Interviewer: The target is speckle type BTB/POZ protein from Myotis.

Target sequence: MQWSRTKSRIEIIDMEPGVFNEMMCFIYTEKAPNLDKMVDGLLAAADKYALELLKVMCEEALCRHLSEENAAEMLTLADLHRADQLKPQAVDFINSHAEDILETEEWQAMVGSHPHLVAANSPQSLT

Starting binder: SRWEQLRRLLDQHPPAPESSDYEVPEEMTFEGEDDEGRPVIVIVLNLREGGRVVNRIDVSVEERQ

Predicted complex (target, then binder):
């Protein structure tokens, strides 16, 4: 009986090498020890390749690091990558800290680029 | 010894210039099984070619037959 071997090669050029390596590590070990260092890119990768456990891990890390300075960015990321765990947490954080957050450059940038998120997550449903 | 011969060979060549700006990608190798229990070797590489990064996955699956 002879052994046979099937060989495959793929190449991915649209991903940062650190993110790519962490994603591959997760696939084969179910661990992502450097997740916190690259969570934005890793969330995008997990969404793209339907790695639901990794996606939840990224969302949990983002929730732990929610701040007045990054909340607008987190909401934008959650919308872009359909991060259904992160999005309501970011909305609740923004609503609870609205006076401080509305002064940030990150919020003002989000208003300009993603007005649908402002309308959808405001007590005023204005367009 | 073999190592002494190698060392002397290396000493006969000028050292390559050090590059503190050089990133040397490391190869990662994963050994395991696919969903059907077949032995799998996965090699993960980050290649720099012409100023761009190419992330490569090489997969070898061993089959009995």
């Amino acid at each position: 009986m002879q052994w046979s071997r099937t060989k495959s090669r793929i190449e991915i050029i649209d991903m940062e090498p650190g993110v790519f390596n962490e994603m591959m590590c997760f696939i084969y070990t179910e661990k992502a020890p450097n997740l916190d260092k690259m969570v934005d890119g890793l969330l995008a990768a997990a969404d793209k390749y339907a790695l639901e456990l990794l996606k939840v891990m990224c969302e949990e890390a983002l929730c732990r690091h929610l701040s007045e300075e990054n909340a607008a960015e987190m909401l934008t990321l959650a919308d872009l990558h359909r991060a259904d765990q992160l999005k309501p947490q970011a909305v609740d954080f923004i609503n609870s800290h609205a006076e401080d957050i509305l002064e940030t450059e990150e919020w003002q940038a989000m208003v300009g680029s993603h007005p649908h998120l402002v309308a959808a997550n405001s007590p005023q449903s204005l367009t | 010894s073999r190592w002494e011969q190698l060392r002397r060979l290396l000493d006969q060549h000028p050292p390559a210039p050090e590059s503190s700006d050089y990133e040397v990608p490391e190869e990662m190798t994963f050994e395991g099984e696919d969903d059907e229990g077949r032995p799998v070797i996965v090699i993960v590489l980050n290649l720099r070619e012409g100023g761009r990064v190419v992330n490569r996955i090489d997969v070898s699956v061993e089959e009995r037959q």

Designer: All structures and binding changes here are computed predictions, not measurements.

Interviewer: Does the binder substitution R56E undermine the starting design?

Designer: Yes, predicted binding falls sharply. R56, on the binder's third strand, has no steady target contact, yet glutamate leaves no reliable binding pose. The charge reversal may matter, but the contacts don't explain it.

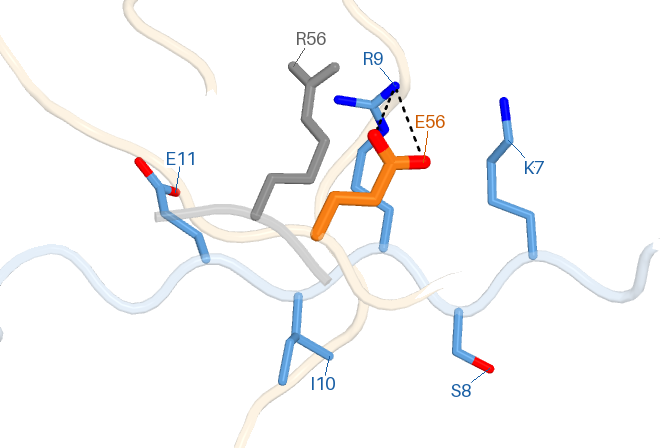
R56E near target K7 through E11, with the old side chain gray, the new one orange and target residues blue. Each close-up shows one of several predicted models, with close polar atoms joined by dashes; the discussion ignores those that don't recur across predictions.

Interviewer: Do L45M and I57V together improve binding?

Designer: No, they're predicted to be roughly neutral. Neither original residue makes steady contact. In a shifted pose, second-strand M45 grazes target F20, while third-strand V57 pairs backbones with target I10 and rests against I10, F20 and M24. The binder's helix gains contacts too, but the starting design stays.

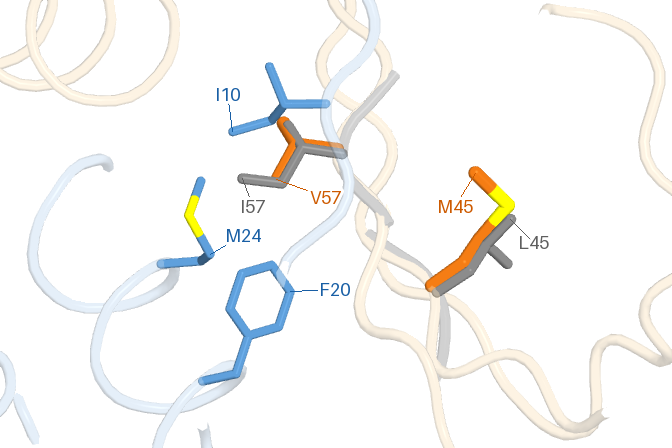
L45M and I57V with target I10, F20 and M24.

Interviewer: Would a candidate with L9I and V44A lose grip?

Designer: No, its predicted grip tightens. The pose shifts, and helix position 9, previously without steady contact, meets target M23 and Y49. On the second strand, A44 keeps valine's contact with target M24 and adds F20. Binder R2 also engages target I27 and Y28. Smaller alanine may let the hydrophobic surfaces settle together, though neither substitution is tested alone. Both carry forward in the best design so far.

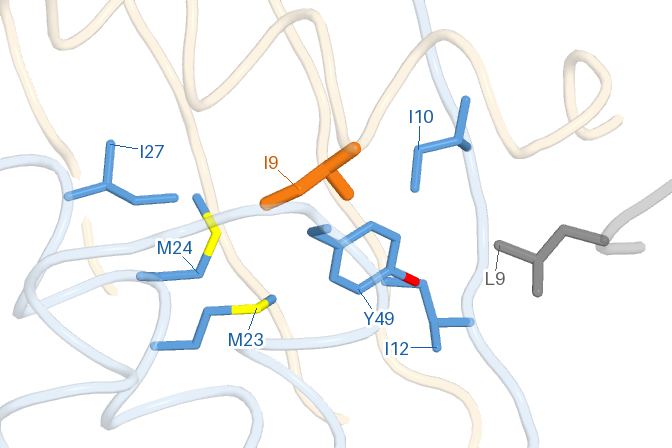
L9I, with the old binder laid onto the new pose, near target M23, I27 and Y49.

Interviewer: Does R2N undermine that gain?

Designer: Yes, severely, in the prediction. The helix's R2 lies against target I27 and Y28 and hydrogen-bonds to the Y28 backbone. Asparagine gives no dependable pose, probably because it lacks arginine's reach.

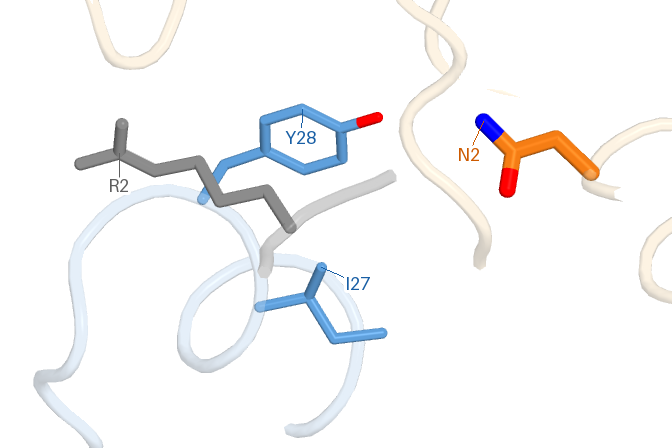
R2N laid onto the earlier pose, with target I27 and Y28.

Interviewer: Does S60D improve binding?

Designer: No, modelled binding hardly moves. Third-strand S60 brushes target T6 and K7. Aspartate rests against K7 but forms no salt bridge despite the opposite charge. Serine stays.

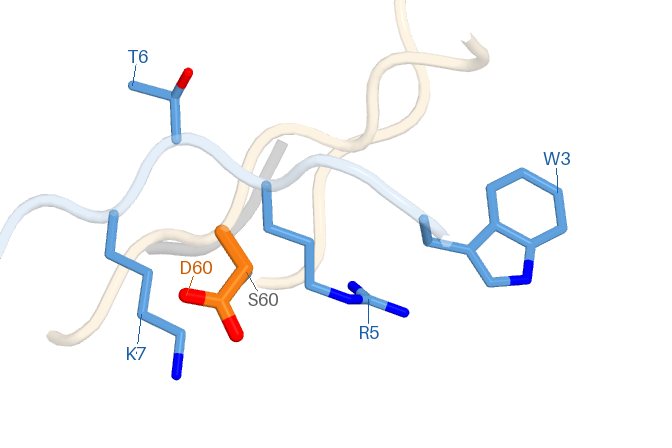
S60D with target W3, R5, T6 and K7.

Interviewer: Would an F30Y candidate lose grip?

Designer: Yes, its expected grip loosens greatly. First-strand F30 sits against target M24, C25 and Y28, and tyrosine leaves the pose uncertain. Its added hydroxyl may crowd this largely hydrophobic patch or be buried without a partner.

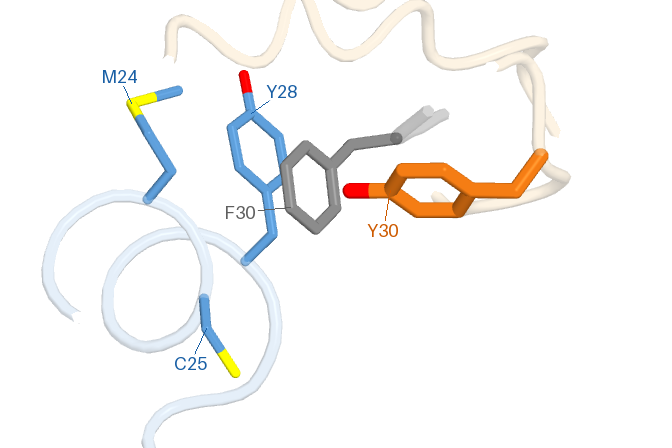
F30Y laid onto the earlier pose, with target M24, C25 and Y28.

Interviewer: Does N55D undermine the best design so far?

Designer: Yes, predicted binding is far worse. Third-strand N55 pairs backbones with target I12, also hydrogen-bonds to the I12 and M15 backbones, and touches I12 and F20. Aspartate yields no convincing pose. It has a similar shape, but replaces a hydrogen-bond donor with a charged acceptor, which likely breaks that network.

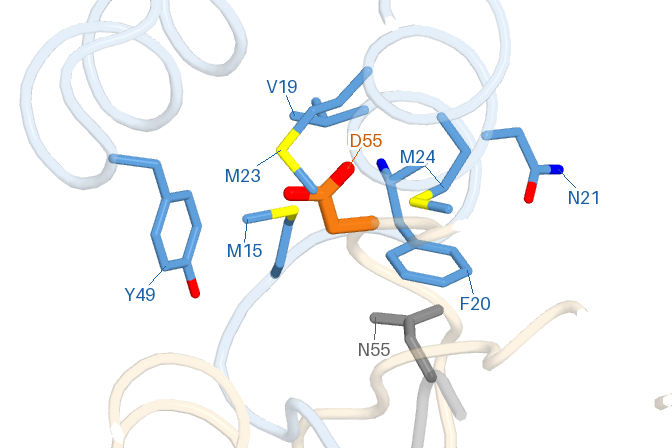
N55D laid onto the earlier pose, near target M15 and F20.

Interviewer: Does pairing F30Y with I57L improve binding?

Designer: No, computed binding is much worse, with no reliable pose. Besides altering the F30 contacts, this changes binder I57, which pairs backbones with target I10 and nestles against I10, F20 and M24. F30Y already does such damage alone, so leucine's effect is unknown.

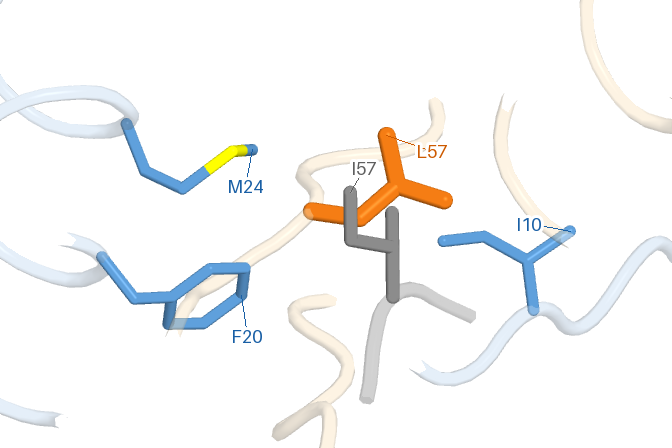
I57L laid onto the earlier pose, with target I10, F20 and M24.

Interviewer: Would I57L with Q12A lose grip?

Designer: Yes, the modelled grip is far looser, and the pose unresolved. Helix residue Q12 hydrogen-bonds to the target's K48 backbone and leans on Y49. Alanine's side chain cannot make that bond, and leucine branches differently from isoleucine. Either could be responsible.

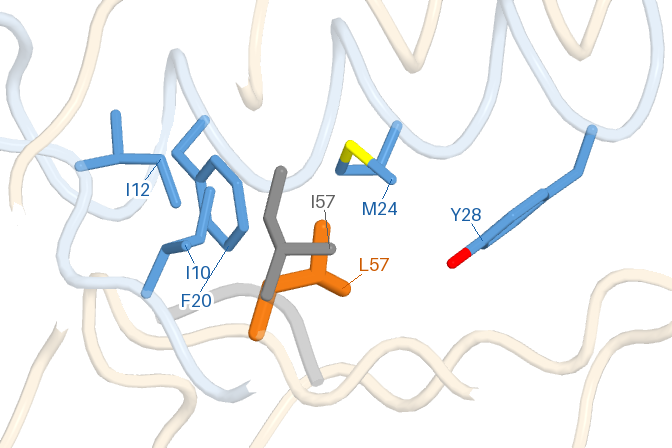
I57L with target I10, I12, F20, M24 and Y28.

Interviewer: Does E49I undermine anything?

Designer: No, it keeps pace in the prediction. Neither residue at this second-strand position steadily touches the target, which may be why losing the charge matters little. Glutamate stays.

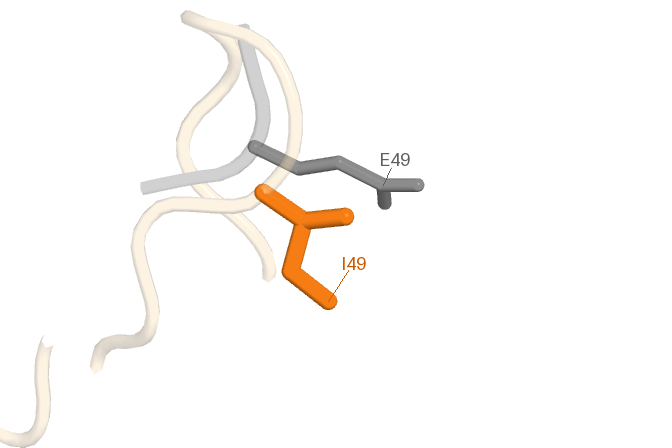
E49I, with no target residue close enough to draw.

Interviewer: Do G50D and S60D improve binding?

Designer: No, the computed effect is about neutral. Binder loop position 50 has no steady contact either way. D60 replaces serine's light touches with packing against target K7 and a salt bridge to R5. Exposed ion pairs compete with water, perhaps limiting the benefit. Neither substitution is kept.

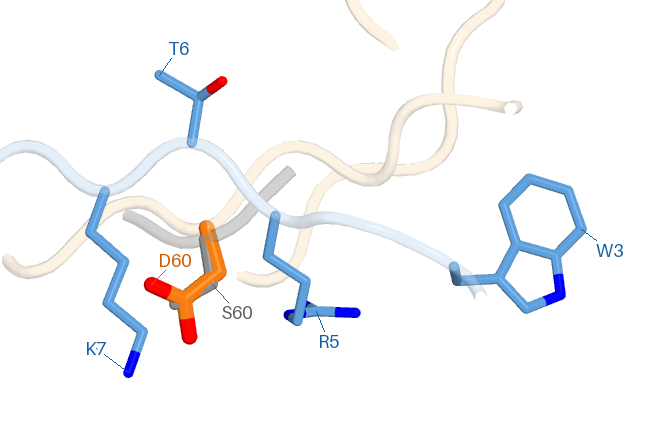
S60D with target W3, R5, T6 and K7.

Interviewer: Would a candidate with M28Q and S60E lose grip?

Designer: Yes, a large loss is predicted. First-strand M28 rests on target N21, and S60 grazes target T6 and K7; afterward, no pose is trustworthy. Tolerance of aspartate at 60 casts suspicion on the more polar Q28, but glutamate's extra length could also matter.

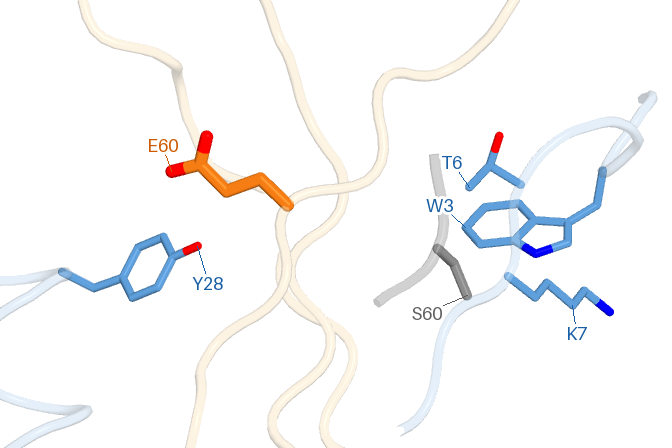
S60E laid onto the earlier pose, near target W3, T6 and K7.

Interviewer: Do R2W and V61M undermine the best design so far?

Designer: Yes, predicted binding drops steeply, with no clear pose. Bulky tryptophan may, like asparagine, fail to reproduce arginine's bond to the target Y28 backbone. But third-strand V61 pairs backbones with target T6, and methionine favors strands less, so the cause is unsettled.

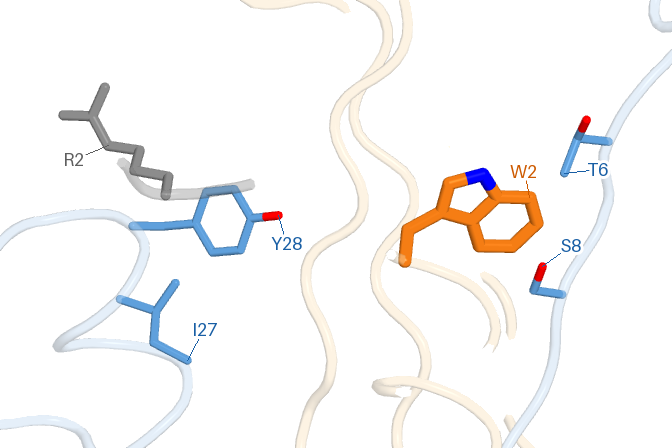
R2W laid onto the earlier pose, near target I27 and Y28.

Interviewer: Does I57W improve binding?

Designer: No, it makes modelled binding far worse. Isoleucine fits against target I10, F20 and M24, whereas tryptophan gives no reliable placement. Both are hydrophobic, so the large ring probably doesn't fit.

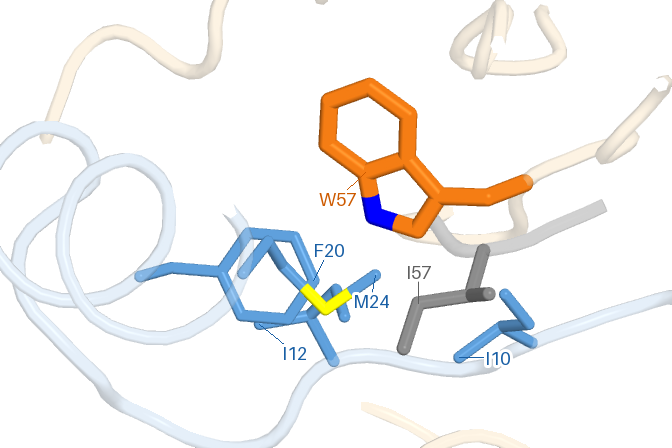
I57W with target I10, I12, F20 and M24.

Interviewer: Would an L6T candidate lose grip?

Designer: Yes, its expected grip weakens greatly. Helix residue L6 only skims target M24, I27 and Y28, too little to explain why threonine leaves the pose uncertain. A polar, beta-branched residue might destabilize the helix itself.

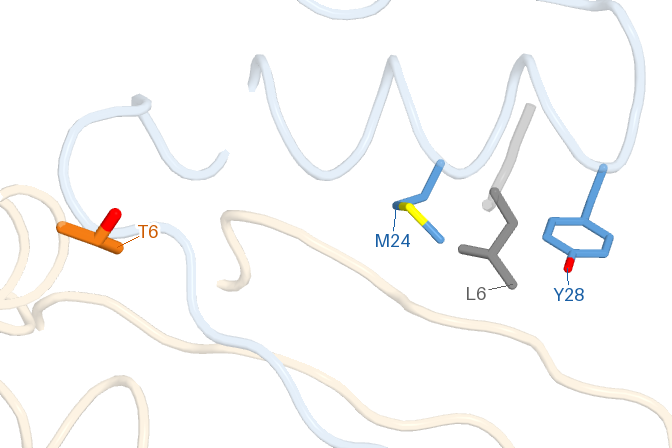
L6T laid onto the earlier pose, with target M24 and Y28.

Interviewer: Do V53Y and V54R undermine binding?

Designer: No, predicted binding holds level. On the third strand, either residue at 53 touches target P17. R54 keeps valine's contact with target I13 and trades packing against E11 for a salt bridge. These sites seem to have room to spare, but both valines stay.

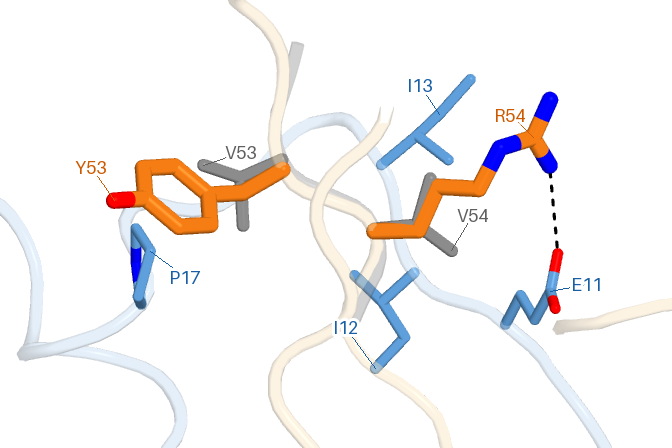
V53Y and V54R with target E11, I12, I13 and P17.

Interviewer: Do Q12E and E62M improve binding?

Designer: No, computed binding is far worse, without a dependable pose. Third-strand E62 has no steady contact, while Q12 bonds to the target K48 backbone. Glutamate's side chain cannot donate that hydrogen bond, a plausible cause shared with Q12A, though neither is isolated.

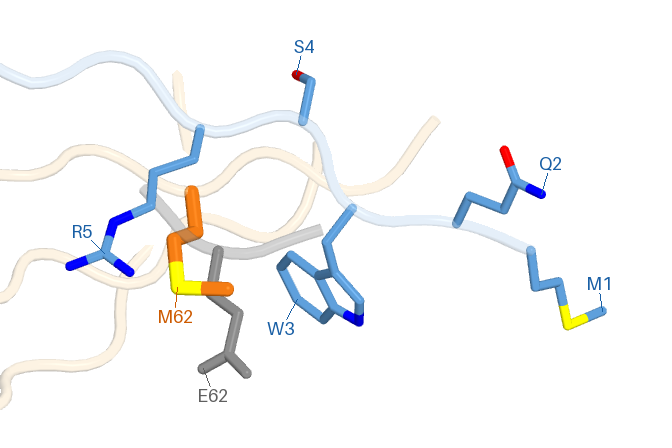
E62M with target M1 through R5.

Interviewer: Would a P25L candidate lose grip?

Designer: No, its predicted grip tightens greatly, making it the best design so far. Neither residue at this first-strand position steadily contacts the target. Elsewhere, binder E26 gains a hydrogen bond to target N21, and binder E49 approaches the like-charged target E11. The benefit looks indirect: replacing proline frees the backbone and restores its amide hydrogen, possibly improving the strand.

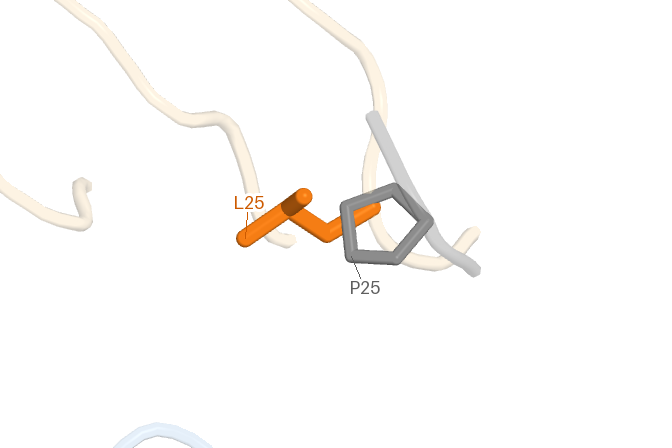
P25L, with no target residue close enough to draw.

Interviewer: Does E62Q undermine that design?

Designer: No, it's predicted to keep pace. In this design E62 lies against target W3, and glutamine does likewise, suggesting the charge is dispensable. Glutamate stays.

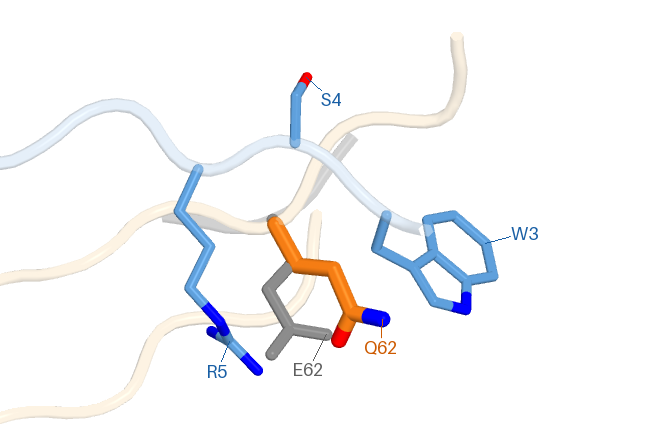
E62Q with target W3, S4 and R5.

Interviewer: Which design is best overall?

Designer: The one carrying L9I, V44A and P25L, predicted to bind far better than the start.

Its sequence: SRWEQLRRILDQHPPAPESSDYEVLEEMTFEGEDDEGRPVIVIALNLREGGRVVNRIDVSVEERQ

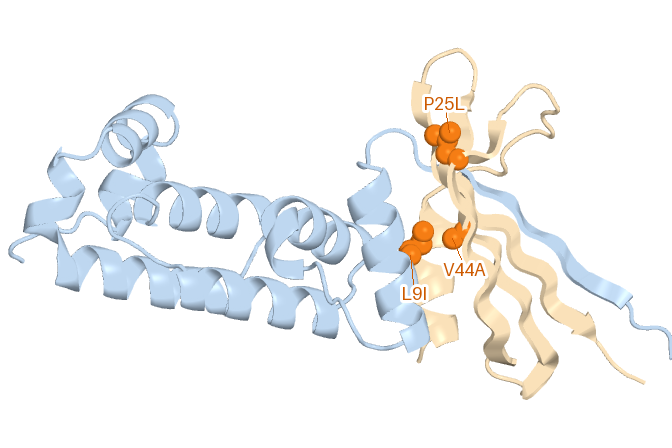
The final complex, target pale blue and binder pale orange, with the side chains changed by L9I, P25L and V44A as orange spheres.

Interviewer: What does this target want from a binder?

Designer: The predictions favor a strand that pairs with the target's own, through binder positions 55, 57, 59, 61 and 63. Beside it, they favor closely fitted hydrophobic side chains: binder I57 and small A44 against target F20 and M24, binder F30 against target M24, C25 and Y28, and binder I9 against target M23 and Y49. They also favor side chains that donate hydrogen bonds to the target's backbone, namely R2, N55 and probably Q12, along with leucine over proline at binder position 25.

On the binder, they argue against tryptophan at 57, tyrosine at 30, acids at 55 or 56, asparagine at 2 and threonine at 6. Candidates adding salt bridges at 54 or 60 bring no clear predicted gain.